Substitutions in a minibinder against an RNHCP domain-containing protein

The starting design is a 77-residue helical minibinder that lays its second helix across several strands and an adjoining loop of the target, an RNHCP domain-containing protein from Nitrospiraceae. All structures and effects described here are predictions from a structural model and have not been verified by experiment.

Target sequence: MGNVFQSGAFLQQCFSVHPLSLNFKLFTLPDTIGIFCLNCKSRHRLTVGTITRIIGDAEWSEEGAGTKLGTCASRHQEALHVTEVSVDRDIVQFRCRECRVGFQATVSLFETYQP

Starting design: SNKKFQEILKEYRKKLKDLRNKKGVSKKEVKDVAFDFEFFVAFLDLEDGINVKDLTDEDLEEARELSREFLKLLKSV

Computed backbone of the complex, before any changes:
Amino acid sequence: MGNVFQSGAFLQQCFSVHPLSLNFKLFTLPDTIGIFCLNCKSRHRLTVGTITRIIGDAEWSEEGAGTKLGTCASRHQEALHVTEVSVDRDIVQFRCRECRVGFQATVSLFETYQP
Amino acid sequence: SNKKFQEILKEYRKKLKDLRNKKGVSKKEVKDVAFDFEFFVAFLDLEDGINVKDLTDEDLEEARELSREFLKLLKSV
């Protein structure tokens, strides 16, 4: 059993130091994203709100974003990877390599479970 | 089927039973256990001591059914 930290700082550190060790999954629990760090063996739970598609530089669309993310997670979840973590802005960004579509999710709660 | 996988399922079945029988259990308490279990299932291929190729479709369906039981309990609390 590990400790639970209600902070995004550990996930942000993992992203800064070893971003390729982060494994992303969309969970069946409502509004939940799970991230596992292969390097630290840490487990991250993100409670998310609004999901948008990144359609340009500083340009986003909510239209169909949740449905598109669900499709990507169902068909090629291994292609989804984290591209940005910002605790200051309460967001996480991720991208599907297969569809070449970027997403942004607002995060209402960051939790880290350490081994 | 994988011995460690089945031991972990047994542990979570016990946790589910205990939560169902506990008076005054909170949504947070149920959600935390449900998350731990779904995390385990979602990242099976990264779990030490589990060989995913030893798991049958029935093993995997057993895990999915247990996830659904946790979600059902979460909605009822």

On helix 2, binder F35 packs against target F27, L29, T32 and R45, binder F39 against target F27, G34, F36 and R43, and binder F43 against target N23, K25 and F36. Binder E38 hydrogen-bonds to the target loop at T28 and L29, and binder D32 forms a salt bridge with target R45. Binder A34 and, from helix 3, L71 rest on target L29, while binder loop residue L46 meets target F36 and L38. Each mutant is made from and compared with the template, the best design up to that point, which is initially the starting design.

1. Three changes are made to the binder: F35Y, F39D and F43H. The predicted outcome for binding is a decline. The three phenylalanines cover the surface around target F27 and F36, and the mutant cannot be placed reliably on the target. More polar side chains probably suit this surface poorly, although the effects of the three substitutions cannot be separated.

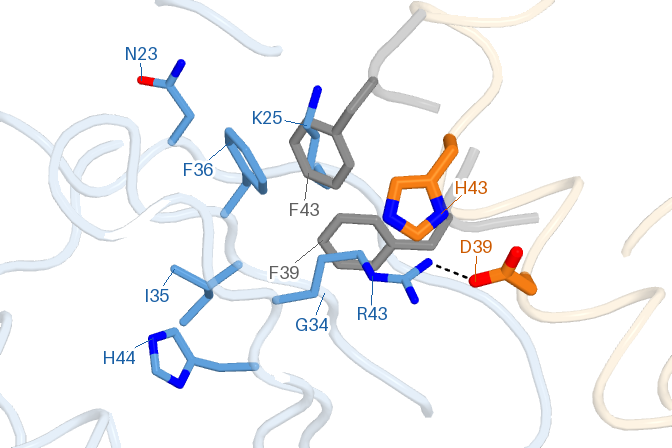
Binder F43H and F39D with target N23, K25, G34, F36 and R43; in close-ups, old side chains are gray, new ones orange and target residues blue. Only one of the repeated predictions is pictured each time, with dashes for its possible hydrogen bonds; a bond that most other predictions lack is treated as absent in the text.

2. What is modeled in this case is A42E, and it appears to leave binding essentially unaffected. Binder A42, on helix 2, touches target F27 and makes a backbone hydrogen bond to target K25. Glutamate keeps both and adds packing and a salt bridge with that lysine, perhaps gaining no more than it costs to strip water from the charges. The substitution is not kept.

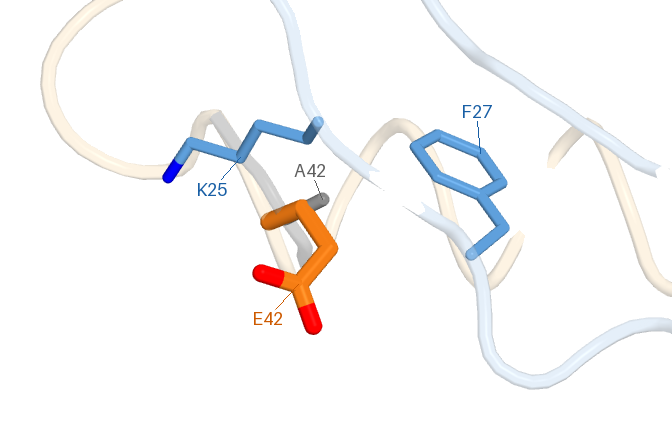
Binder A42E with target K25 and F27.

3. The D32W mutant is predicted to bind the target worse. Binder D32 pairs with target R45, although it also lies near the like charge of target E111. With tryptophan, no dependable binding mode emerges. Losing the salt bridge and adding bulk plausibly outweigh any relief of repulsion.

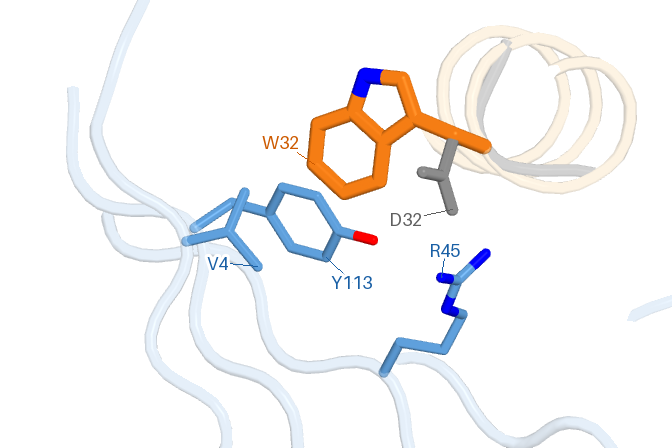
Binder D32W, overlaid on the template pose, with target V4, R45 and Y113.

4. F43E is a predicted loss for binding. The ring of binder F43 lies against target N23, K25 and F36, and the complex becomes uncertain without it. A carboxylate is probably a poor replacement for aromatic packing, even with a target lysine nearby.

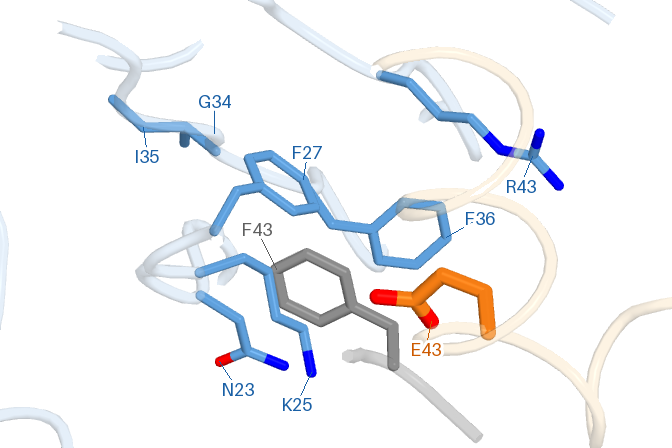
Binder F43E with target N23, K25, F27, G34 and F36.

5. When introduced into this binder, K28R has little effect on predicted binding. Binder K28, on helix 2, has no persistent target contact, whereas arginine forms a salt bridge with target E111. Elsewhere, binder L71 loses its packing on target L29, and the two changes may offset each other. The template is unchanged.

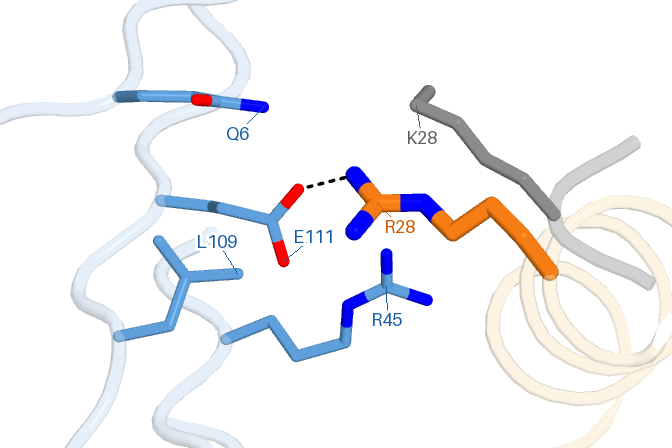
Binder K28R with target Q6, R45, L109 and E111.

6. In the presence of E38D, modeled binding appears diminished. Binder E38 packs against target F27 and T28, and hydrogen-bonds to the side chain of target T28 and the backbone of target T28 and L29. The mutant has no well-defined placement. Aspartate keeps the charge but is one methylene shorter, which suggests that reaching this loop matters.

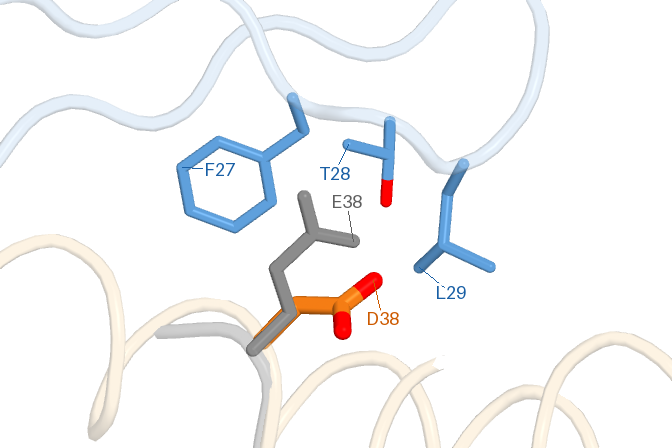
Binder E38D, overlaid on the template pose, with target F27, T28 and L29.

7. A change is made to the binder: K31W. The computed outcome for binding is a decline. Binder K31, on helix 2, only grazes target R45, yet the mutant does not dock convincingly. So marginal a contact does not explain the result, though the large indole may crowd the interface.

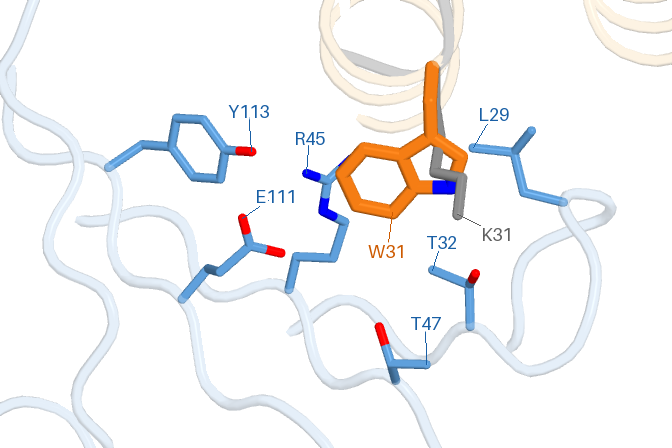
Binder K31W, overlaid on the template pose, with target L29, T32, R45, E111 and Y113.

8. Modeled here is F35A, and it appears to impair binding to the target. Binder F35 sits among target F27, L29, T32 and R45, and the alanine mutant finds no reliable orientation. A methyl group presumably leaves most of that space unfilled.

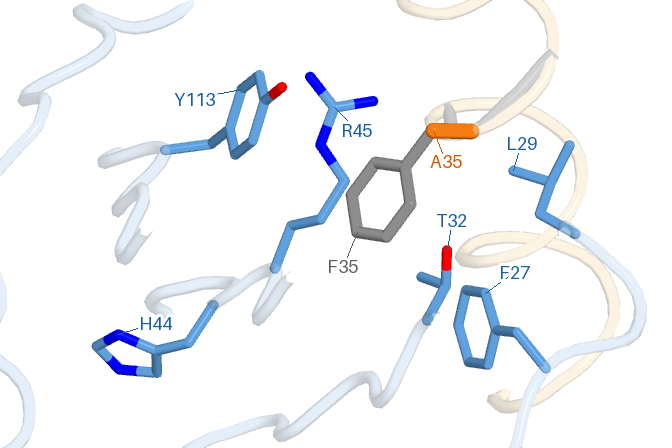
Binder F35A, overlaid on the template pose, with target F27, L29, T32 and R45.

9. The mutant combining D36E, E38S and F43E is expected to bind the target worse. In the template, binder D36 brushes target Y113, binder E38 bonds to the target loop, and binder F43 covers target F36. The mutant's contacts are too uncertain to assign. F43E is unfavorable alone and could suffice to explain the result; serine may also be too short to reach the loop.

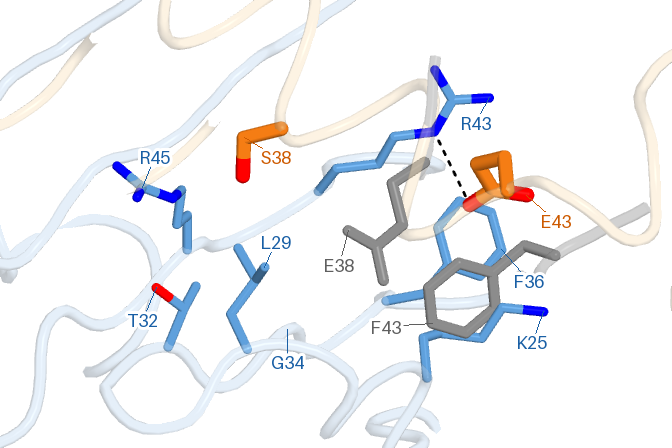
Binder F43E and E38S with target K25, L29, T32, F36 and R43.

10. F35M is a computed loss for binding. Methionine keeps the position nonpolar, but the packing of binder F35 between target F27 and R45 gives way to an uncertain arrangement. Together with F35A, this suggests that the site needs the size and flat shape of a ring as well as hydrophobicity. The starting design remains the template.

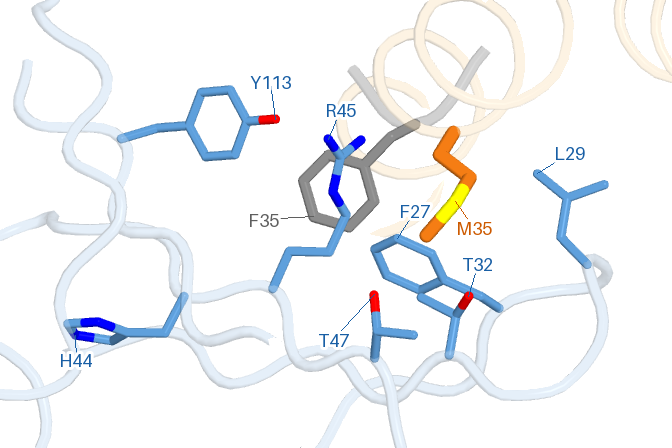
Binder F35M with target F27, L29, T32, R45 and Y113.

11. When introduced into this binder, S67I greatly improves predicted binding. Binder S67, on helix 3, makes no lasting contact with the target. Isoleucine lightly touches target T28, and binder L71 now packs against that threonine too. These additions seem small for so large an effect, so the nonpolar side chain may also help seat helix 3 beside the target loop. This mutant becomes the template.

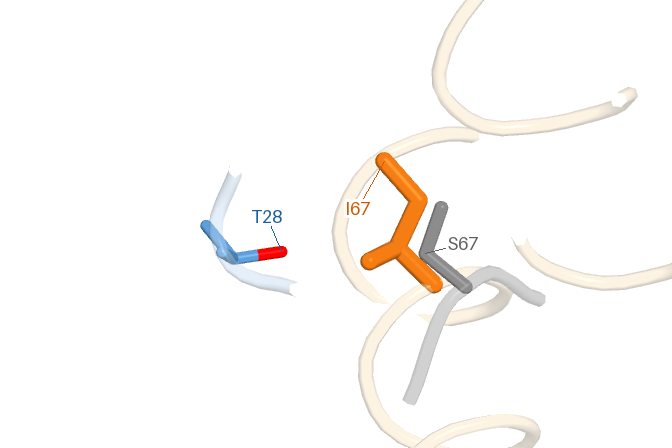
Binder S67I with target T28.

12. In the presence of L46Y, modeled binding appears enhanced. In the template, binder L46 lies against target N23, F36 and L38. Tyrosine preserves these contacts and adds a hydrogen bond to target N23. A ring with a polar tip seems well matched to a site where nonpolar residues adjoin an amide. L46Y is carried forward.

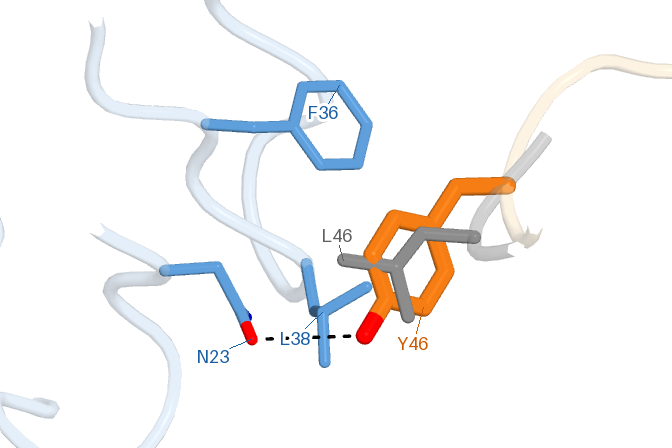
Binder L46Y with target N23, F36 and L38.

13. A change is made to the binder: F39M. The predicted outcome for binding is a steep decline. Binder F39 now spans target F27, G34, I35, F36 and R43. Methionine loses target I35 and F36, and a salt bridge from binder D36 to target R43 also disappears. The narrower side chain probably cannot cover the strands as the ring does, and the template is retained.

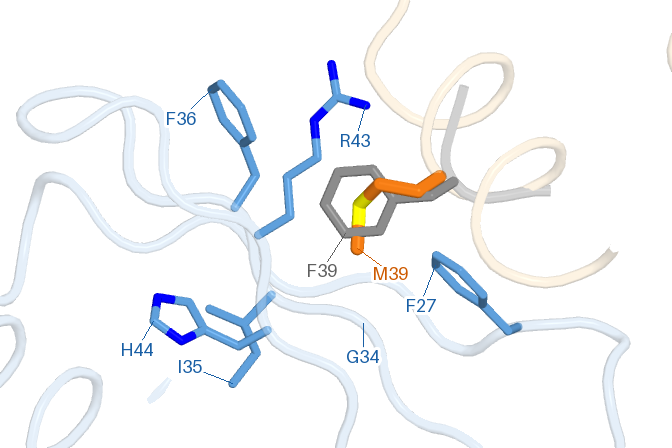
Binder F39M with target F27, G34, I35, F36 and R43.

14. What is modeled in this case is L71V, and it appears to enhance binding to the target. Valine keeps the leucine's contacts with target T28 and L29. In addition, binder I67 now packs against target T28, and binder L74 meets target P30. The smaller residue may let helix 3 settle closer to the loop. L71V joins the template.

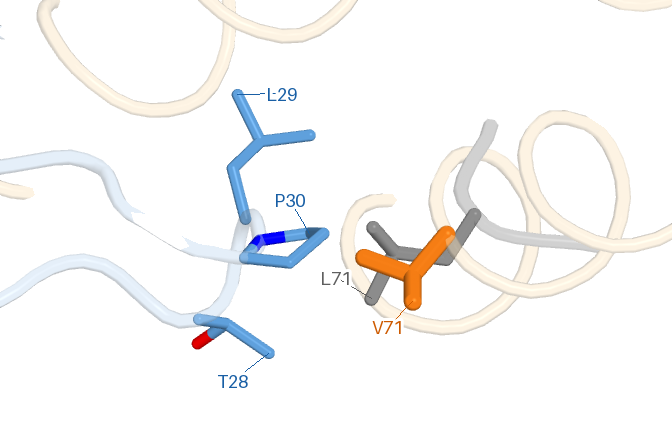
Binder L71V with target T28, L29 and P30.

15. The F39M mutant of this updated template is predicted to bind the target far worse. Methionine retains target F27 and R43 but gives up target G34, I35 and F36. No salt bridge is lost this time, which points to reduced packing as the cause shared with mutant 13. Binder F39 stays.

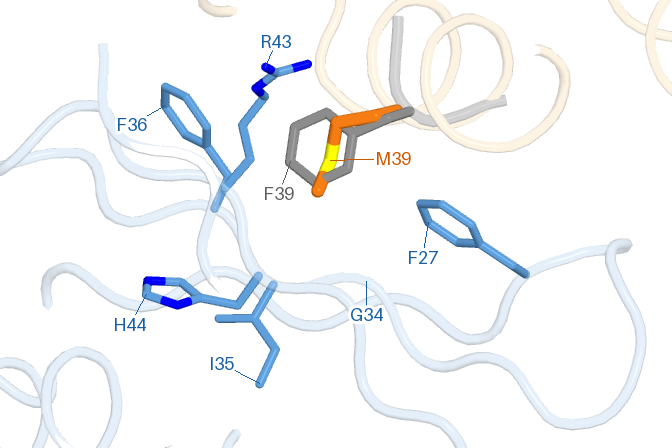
Binder F39M with target F27, G34, I35, F36, R43 and H44.

16. The combination of Y12H, K28R and D36H is a predicted gain for binding. Binder position 12, on helix 1, has no stable target contact before or after. Binder R28 gains a salt bridge with target E111, although it approaches the like charge of target R45. Binder H36 keeps the aspartate's contact with target M1 and adds packing on target Y113. Either new interaction could contribute, but no substitution can be credited individually, and K28R alone is neutral on the starting design. All three enter the template.

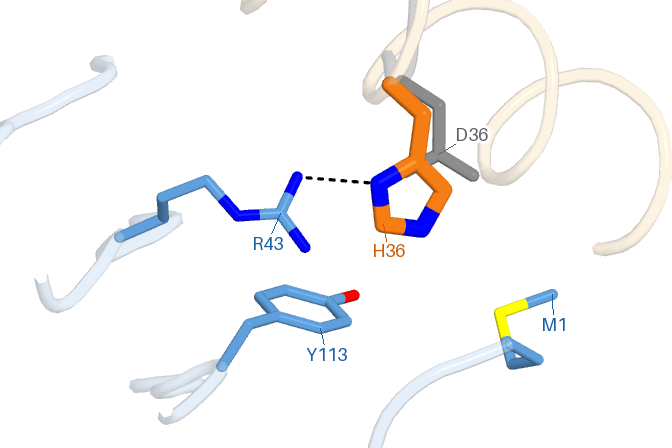
Binder D36H with target M1, R43 and Y113.

17. When introduced into this template, F39M impairs predicted binding. Methionine holds target F27, G34 and R43 but again loses target I35 and F36. Binder K31 gains a backbone hydrogen bond to target R45, which may partly explain why the decline is milder than in mutants 13 and 15. The substitution is not kept.

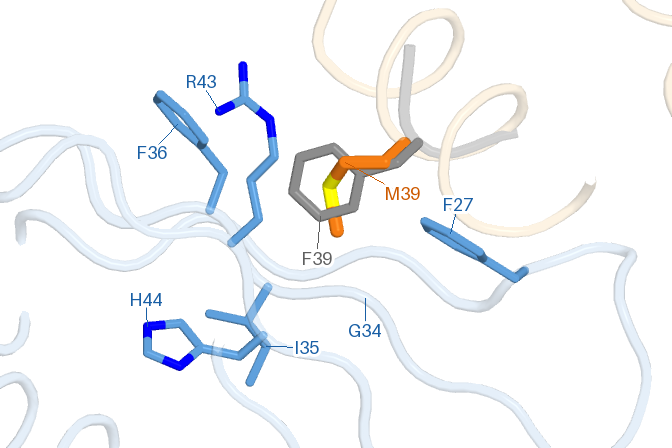
Binder F39M beside target F27, G34, I35, F36 and R43.

The best design overall is mutant 16, which carries Y12H, K28R, D36H, L46Y, S67I and L71V. It is predicted to bind far better than the starting design, and its interface is modeled with confidence.

Final design: SNKKFQEILKEHRKKLKDLRNKKGVSKREVKDVAFHFEFFVAFLDYEDGINVKDLTDEDLEEARELIREFVKLLKSV

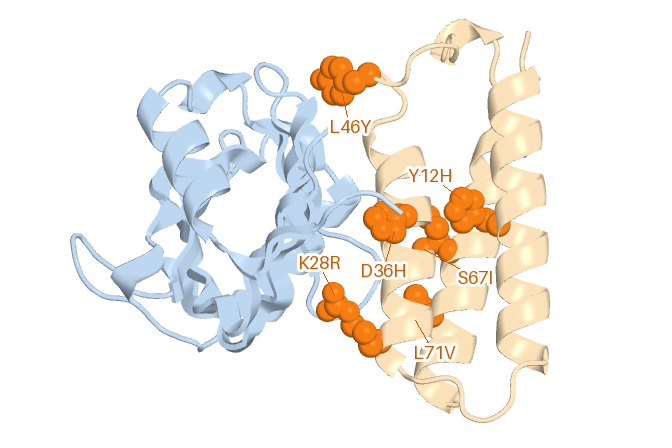
The final complex, with the target in pale blue, the binder in pale orange and side chains that differ from the start as orange spheres.

Against this target, the predictions favor an aromatic face on helix 2, with binder F35, F39 and F43 covering the strands around target F27 and F36. They also favor a glutamate at binder position 38, long enough to bond to target T28 and L29, and retention of binder D32 opposite target R45. Around this core, they prefer tyrosine at binder position 46, beside target N23, and compact, branched nonpolar residues at binder positions 67 and 71, against the target loop from T28 to P30. Binder H12, R28 and H36 are supported only as a set. The predictions disfavor replacing the central rings with small, flexible or charged side chains, shortening binder E38, and placing tryptophan at binder position 31 or 32. An extra salt bridge to target K25 or E111 brings no predicted gain by itself.